# Fitting a minibinder to a greasy patch among charged residues

How do you cover exposed aromatic and aliphatic side chains while satisfying the charges and backbone groups around them? Burying a nonpolar surface usually pays, but burying a polar group without a partner has a cost. Our site poses both problems, on a putative gamma-glutamylcyclotransferase from Gymnopilus junonius. All the structures and binding changes we discuss come from computation, with nothing measured.

The target: MANQTNQPTPRPLFLYGTLRALQLLACVLTSDPEELDQIRPLIQPAILRGYSCVSIVGKEFPALVVVSDDTNEKSLVHVDGLLLRPQTDLQRRKIHDFMGSAFKVIKVEPLVILKKKEHGVQIEEKVKVDADVYLWNGHLELVKGKPWSFTRFERENLAGWLEIYSGMTFST

The 80-residue starting binder: MSREEELRRQAEEILERLKRRLRRLLAEAPDGEEKYRAYEGFYRMVKRLPDVGHKGPLIEEEEAEAAIEEGRRVLEAALA

Backbone model:
Amino acid sequence: MANQTNQPTPRPLFLYGTLRALQLLACVLTSDPEELDQIRPLIQPAILRGYSCVSIVGKEFPALVVVSDDTNEKSLVHVDGLLLRPQTDLQRRKIHDFMGSAFKVIKVEPLVILKKKEHGVQIEEKVKVDADVYLWNGHLELVKGKPWSFTRFERENLAGWLEIYSGMTFST
Amino acid sequence: MSREEELRRQAEEILERLKRRLRRLLAEAPDGEEKYRAYEGFYRMVKRLPDVGHKGPLIEEEEAEAAIEEGRRVLEAALA
């Protein structure tokens, strides 16, 4: 989607945690959890290899951590998520305002999942994309490797999060 | 005002909305069981506020606990 002002588009961002919930993403980007039509064109399913999405002690949101290089298992571990393509610097800044100093931005290469039709057959292609992600930058004892479940978050926590974050303004 | 200060200000507005909602639900509740359910909903929402902010607590734990205790007093008055 081209920017009409010829400004470069922001870098894509891999979303692995609570912002996989589209209503919450809509809250952050638009202040309205019902604005899903604005959000859906900005996202694609994606995976990120070499990282784990783990619980943080006492928090309902997760951390992304690097899988240890010592085990040769780095390429076998992945996180399911979404690739977000912000269309403006403001959209990118709103995500940054939502995140905090316990996270740091790093460059990663998630695989975007594309569905194509070739010779009459539906196939899936995985395409590497240069992107950013929010990596855990807090105390390591808080992230002791317990998996974080997005499905549980959606079922048990999302409604409360939407109530808190609906109508909040994330600004420049 | 910093972005962190603005988010905290917005969180204070949410806390005030939750307090108003509790008073309304207590006034509308037909019996004590429904009054206790209203307080439980308030408790769970206010208790969550320190723990959902990536930039630190949206509301400090001490403030959340004070609001929870005030809500309990409001409940007790409504039960009398």
């Amino acid at each position: 989607m081209a920017n009409q002002t010829n400004q470069p588009t922001p870098r894509p961002l891999f979303l692995y945690g609570t912002l996989r919930a589209l209503q919450l993403l809509a809250c952050v980007l638009t202040s309205d959890p019902e604005e899903l039509d604005q959000i859906r064109p900005l996202i694609q399913p994606a995976i990120l290899r070499g990282y784990s999405c783990v619980s943080i002690v006492g928090k309902e949101f997760p951390a992304l951590v690097v899988v240890s290089d010592d085990t040769n298992e780095k390429s076998l571990v992945h996180v399911d998520g979404l690739l977000l393509r912000p269309q403006t610097d403001l959209q990118r800044r709103k995500i940054h305002d939502f995140m905090g100093s316990a996270f740091k931005v790093i460059k990663v290469e998630p695989l975007v999942i594309l569905k194509k039709k070739e010779h009459g057959v539906q196939i899936e292609e995985k395409v590497k994309v240069d992107a950013d992600v929010y990596l855990w930058n807090g105390h390591l004892e808080l992230v002791k490797g317990k998996p974080w479940s997005f499905t549980r978050f959606e079922r048990e926590n999302l409604a409360g999060w939407l109530e808190i974050y609906s109508g909040m303004t994330f600004s420049t | 005002m910093s972005r962190e200060e603005e988010l905290r200000r917005q969180a204070e507005e949410i806390l005030e909305r939750l307090k108003r909602r509790l008073r309304r639900l207590l006034a509308e509740a037909p019996d004590g069981e429904e009054k206790y359910r209203a307080y439980e909903g308030f408790y769970r929402m206010v208790k969550r506020l320190p723990d959902v902010g990536h930039k630190g607590p949206l509301i400090e734990e001490e403030e959340a606990e004070a609001a929870i205790e005030e809500g309990r007093r409001v409940l007790e008055a409504a039960l009398a």

The binder's first helix lies against the target's Ile164 and Met168 to Phe170, with Arg3 and Arg21 pairing with the target's Asp97 and Glu163. Its second helix covers the target's Gly160 to Tyr165, and the following loop reaches the target's Phe98 and Met99. Each round mutates the current lead, initially this design, and is compared with it.

## The loop and its neighbors

We begin with R3Q+H54N. The binder's Arg3 has its salt bridge, while His54 sits among the target's Phe61, Phe98, Met99, Phe103 and Trp161, hydrogen bonding to the Phe98 backbone. The pair is predicted to destabilize the complex. Gln3 now touches the target's Ser171, and Asn54 bonds to its His96. Losing either the charge pair or the ring's aromatic surroundings could be responsible.

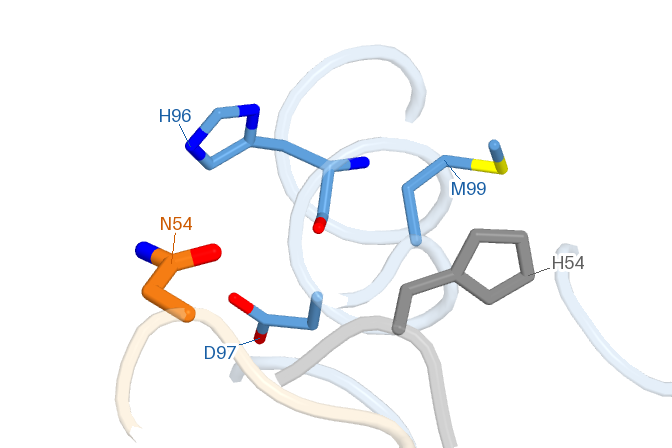
H54N near target His96, Asp97 and Met99, with the old binder laid onto the new pose; old side chains are gray, new ones orange and target residues blue. Here and below, any dashes link polar atoms that lie close in one sampled model; the discussion ignores those that don't recur across predictions.

Next comes Q10M+L58F. The binder's Gln10 and Leu58 both touch the target's Met168, and Gln10 bonds to its Thr169 backbone. The predicted effect is strongly negative. The pose shifts, Met10 meets the target's Met168 and Phe170, and Phe58 finds no lasting partner. Methionine cannot supply that side-chain hydrogen bond, which may be part of the cost.

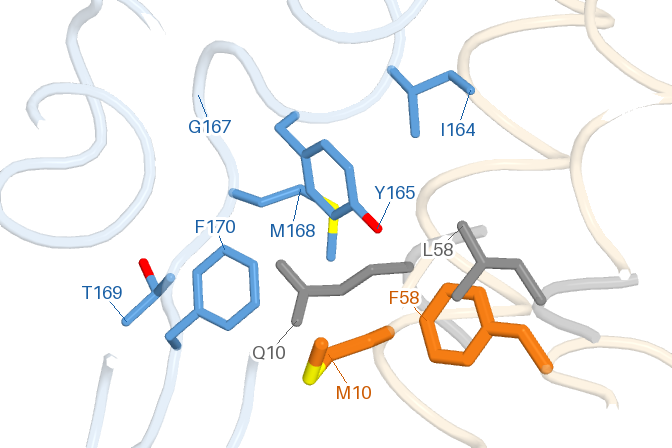
Q10M+L58F with target Ile164, Tyr165 and Gly167 to Phe170.

Now consider V52W+K55W. The binder's Val52 rests on the target's Trp161, Ile164 and Tyr165, while Lys55 touches its Asp97 and bonds to its Met99 backbone. This variant underperforms in silico. Trp52 bonds to the target's Glu60 and Trp55 reaches its Phe98 and Gly100, but the binder's Arg48 leaves the target's Gly160 and Ile164. The large rings may displace useful packing.

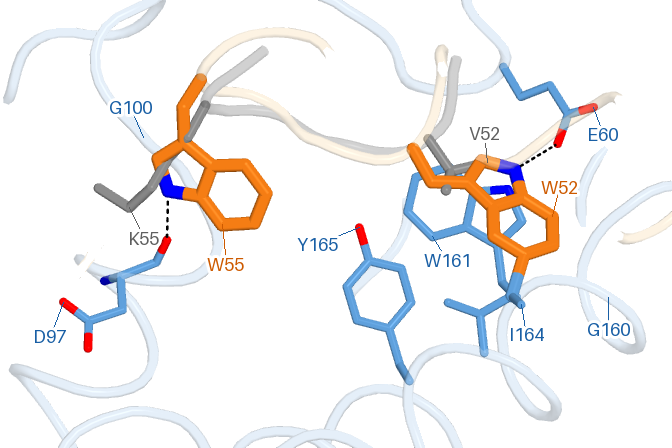
V52W+K55W with target Glu60, Asp97, Gly100, Trp161, Ile164 and Tyr165.

V52I+K55S replaces the same valine, on its hydrophobic patch, and the same lysine, beside the target's Met99. The calculation favors this pair, and it becomes the current lead. Ile52 keeps valine's partners, including a backbone hydrogen bond to the target's Tyr165, while Ser55 bonds to the target's Ser101 backbone. One extra carbon may fill the patch better, though either mutation could supply the gain.

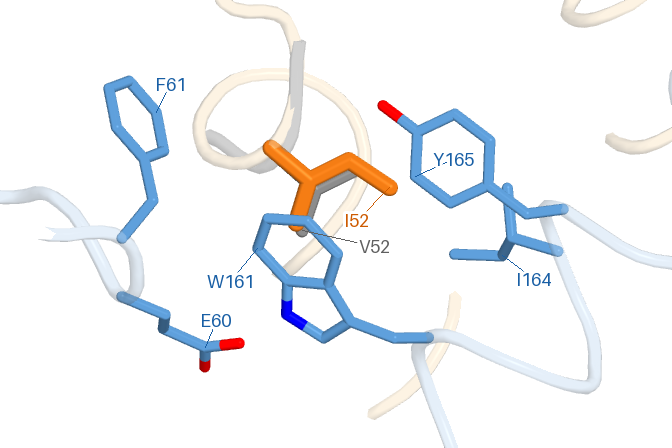
V52I with target Glu60, Phe61, Trp161, Ile164 and Tyr165.

## Along the two helices

E12R reverses a charge on the binder's first helix, where Glu12 has no regular partner on the target. It is computed to be unfavorable. Arg12 finds none either, yet contacts rearrange, with the binder's Arg48 and Ile52 both leaving the target's Ile164. No direct interaction explains this.

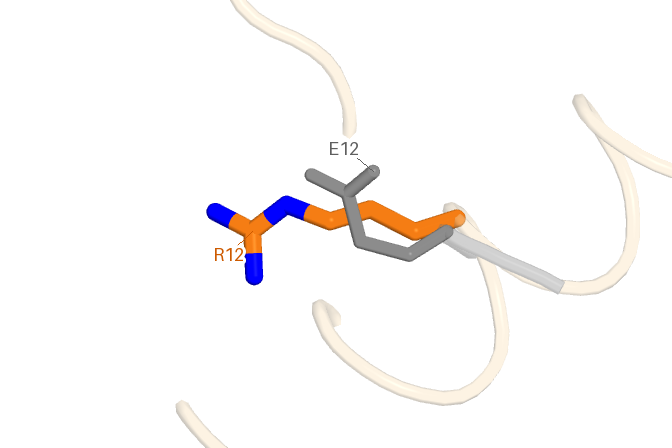
E12R, with no target residue close enough to draw.

With R3F+R17L, we replace two binder arginines: Arg3 pairs with the target's Asp97, and Arg17 makes no persistent contact. The predicted effect is negative. Phe3 lies against the target's Asp97 and Phe170, while Leu17 stays unengaged. A ring probably compensates poorly for a salt bridge, although the second mutation may contribute.

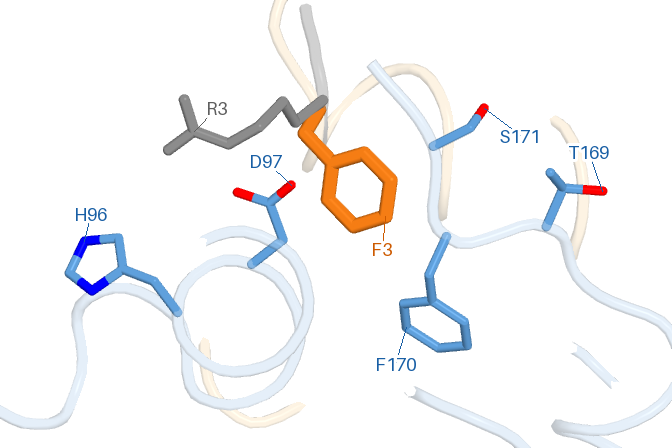
R3F with target His96, Asp97, Thr169, Phe170 and Ser171.

I52K+H54D puts charges where the binder's Ile52 meets the target's Trp161, Ile164 and Tyr165, and where His54 meets its phenylalanine cluster. The calculation strongly disfavors it. No reliable binding arrangement emerges, so we cannot describe new contacts. Stripping water from two charges in such nonpolar surroundings is a plausible penalty.

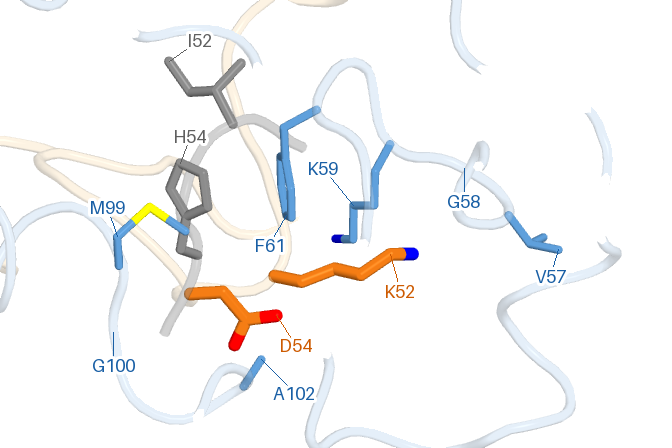
I52K+H54D laid onto the earlier design's pose, with target Val57 to Lys59, Phe61, Met99, Gly100 and Ala102.

M45Y acts on the second helix, where the binder's Met45 spans the target's Gly160, Glu163 and Ile164. It is predicted to destabilize the complex substantially. Tyr45 keeps only Glu163, and the binder's Arg48 also loses Gly160 and Ile164. Glycine lets a neighboring helix approach closely, and flexible methionine probably suits that space better than a rigid ring.

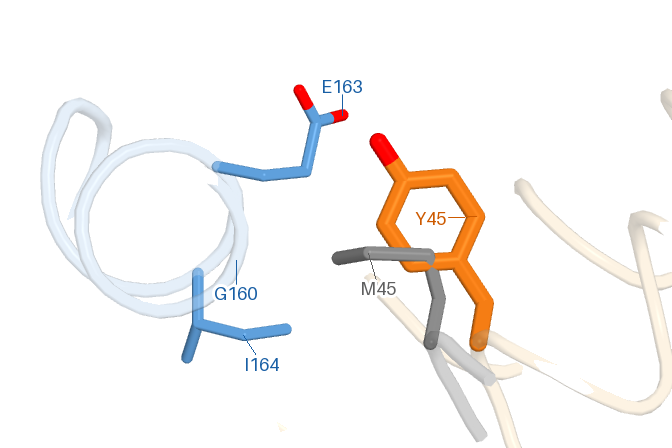
M45Y with target Gly160, Glu163 and Ile164.

What about A11F, where the binder's Ala11 just grazes the target's Met168? It underperforms in silico. Phe11 does reach the target's Ile164, Tyr165 and Met168, but the binder's Met45 and Arg48 both come off the target's Gly160. The ring seems to make its contacts at the second helix's expense.

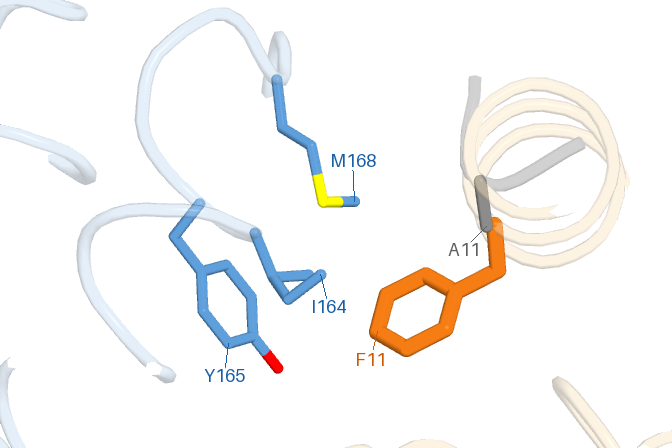
A11F with target Ile164, Tyr165 and Met168.

## Where the second helix meets the loop

In S55N+L58W, we change the binder's Ser55, bonded to the target's Ser101 backbone, and Leu58, resting on its Met168. The result is computed to be highly unfavorable. Asn55 bonds to the backbone of the target's Asp97 and Gly100, and Trp58 covers its Tyr165 and Met168. However, the binder's His54 loses the target's Phe103, suggesting that the larger residues unsettle the loop.

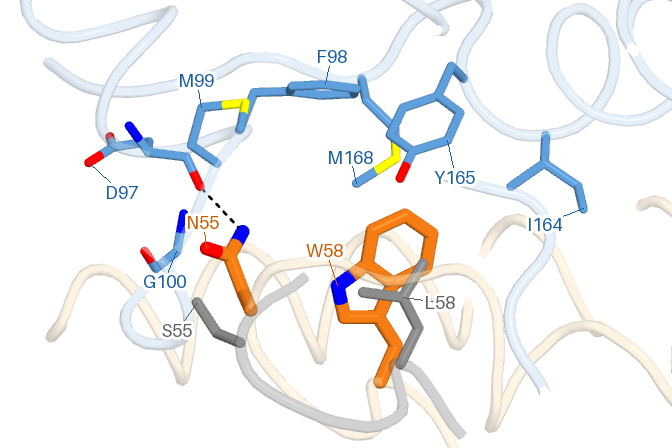
S55N+L58W with target Asp97 to Gly100, Ile164, Tyr165 and Met168.

P50A replaces a binder proline that only brushes the target's Lys59. This mutation is predicted to stabilize the complex, and we carry it forward. Ala50 has no lasting target contact, but the binder's Arg48 gains the target's Trp161, while Leu58 loses its Met168. Alanine restores a backbone NH and may let the second helix settle more comfortably.

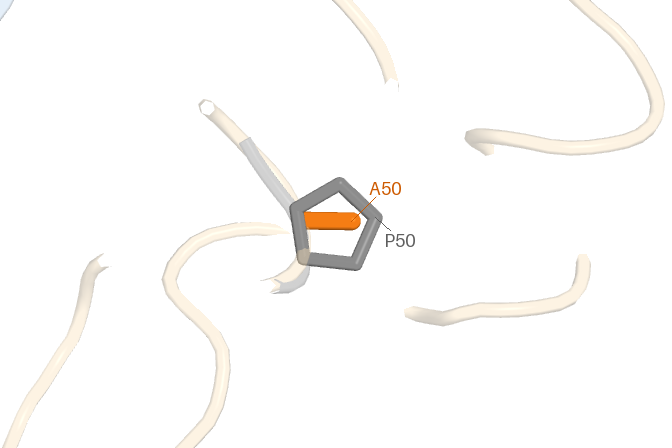
P50A, with no target residue near enough to show.

Then we have R21K+S55A. The binder's Arg21 pairs with the target's Glu163, and in the current lead Ser55 only skims the target's Met99 to Ser101. The predicted effect is roughly neutral, so the lead stays. Lys21 preserves the salt bridge, and Ala55 touches the target's Gly100. Apparently either positive side chain serves, and the serine hydroxyl is dispensable.

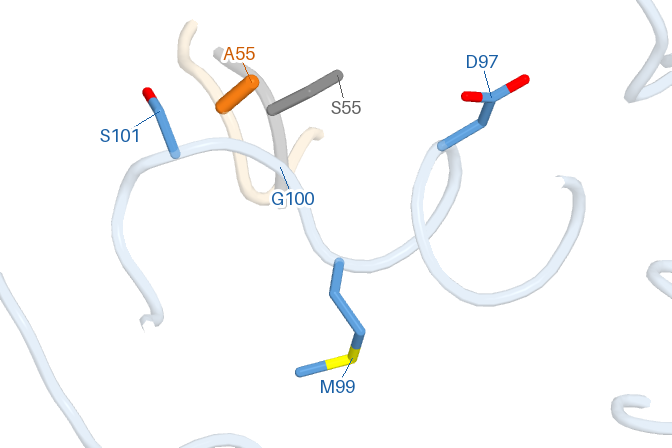
S55A with target Asp97, Met99, Gly100 and Ser101.

E13R changes a binder glutamate that does not engage the target. The calculation is essentially indifferent, and we keep Glu13. Arg13 also stays clear, so the charge reversal probably has little to act on.

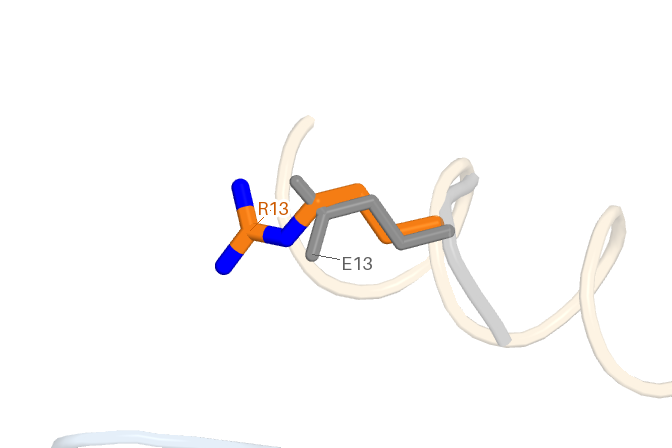
E13R, with no target residue within drawing range.

D51Q+G53R alters the binder's Asp51, which forms a salt bridge with the target's Lys59, and Gly53, which lightly contacts its Phe61. The pair underperforms badly in silico. No trustworthy pose is obtained. The missing charge pair could matter, as could losing glycine's flexibility or placing arginine near the target's lysine.

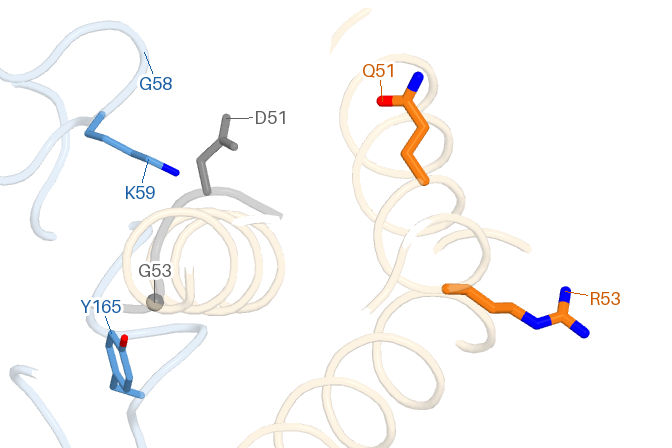
D51Q+G53R laid onto the earlier design's pose, with target Gly58, Lys59 and Tyr165.

## Around the target's Ile164

I52Y is a single mutation of the binder's Ile52, seated on the target's Trp161, Ile164 and Tyr165. It is heavily disfavored by the calculation. Tyr52 abandons all three for the target's Lys59, and the binder's His54 loses its bond to the target's Phe98 and its contact with Phe103. Together with the tryptophan variant, this suggests a space better suited to a compact aliphatic group.

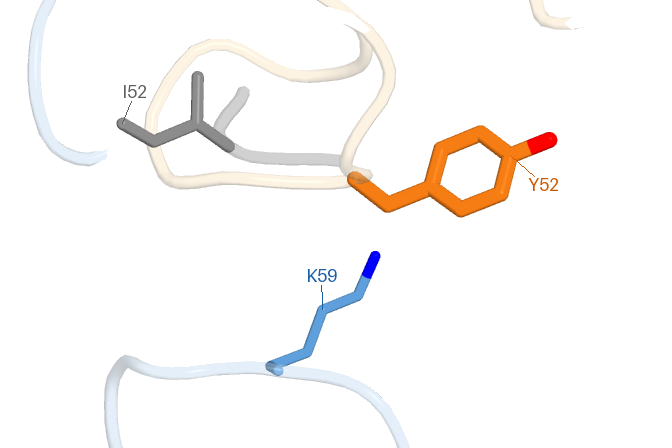
I52Y beside target Lys59, with the old binder laid onto the new pose.

I14V+R44K trims the binder's Ile14, which touches the target's Ile164, and swaps Arg44, which has no consistent target partner. The pair is computed to be favorable and becomes the current lead. Val14 retains the contact, and Lys44 remains unengaged. The contacts neither explain the gain nor tell us which mutation provides it.

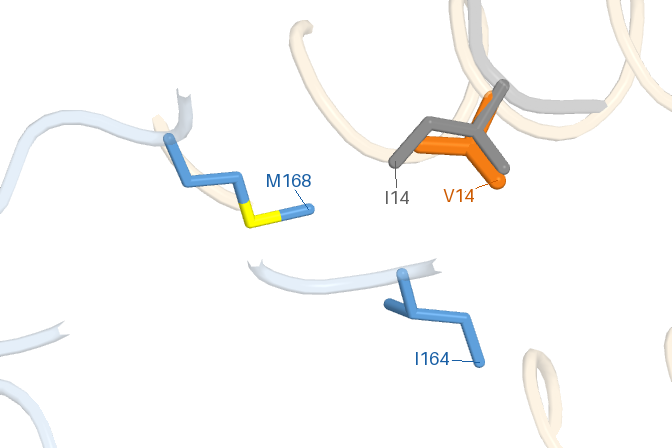
I14V with target Ile164 and Met168.

## What this surface asks of a binder

The best design carries I14V+R44K+P50A+V52I+K55S. It far outperforms the starting binder in silico, and its interface is modelled with confidence.

Its sequence: MSREEELRRQAEEVLERLKRRLRRLLAEAPDGEEKYRAYEGFYKMVKRLADIGHSGPLIEEEEAEAAIEEGRRVLEAALA

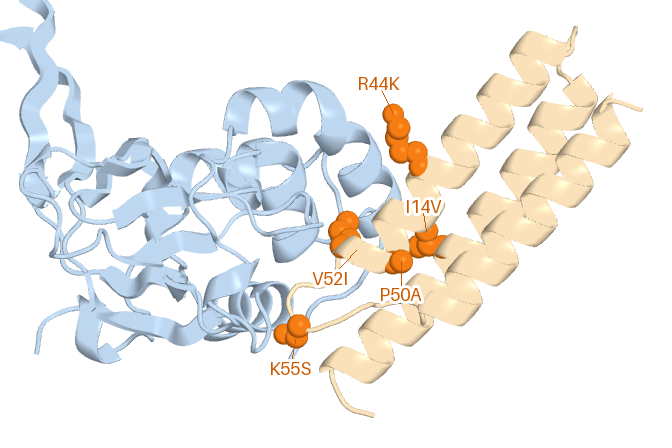
The whole final complex, target in pale blue and binder in pale orange, with side chains that differ from the start as orange spheres.

The predictions favor a closely fitted aliphatic core around the target's Ile164: binder Val14, flexible Met45, Leu49 and branched Ile52, which also reaches the target's Trp161 and Tyr165. The binder's Arg48 lies across this patch and pairs with the target's Glu60. Its contacts with the target's Gly160 and Ile164 disappear in several disfavored variants.

In the binder's loop, they favor keeping His54 among the target's phenylalanines, bonded to the Phe98 backbone, with a small residue at 55. Just before the loop, alanine is preferred to proline at 50. Around the rim, the favored design retains Arg3 by the target's Asp97, Leu7 on its Phe170, Gln10 bonded to its Thr169 backbone, and a positive charge at 21 facing its Glu163.

The calculations discourage aromatic rings at binder positions 11, 45 and 52. With less certainty, because those mutations came in pairs, they also discourage rings at 3 and 58, charges at 52 and 54, and replacing Asp51 and Gly53. On this target, modest changes that preserve the existing fit are predicted to do more than added bulk.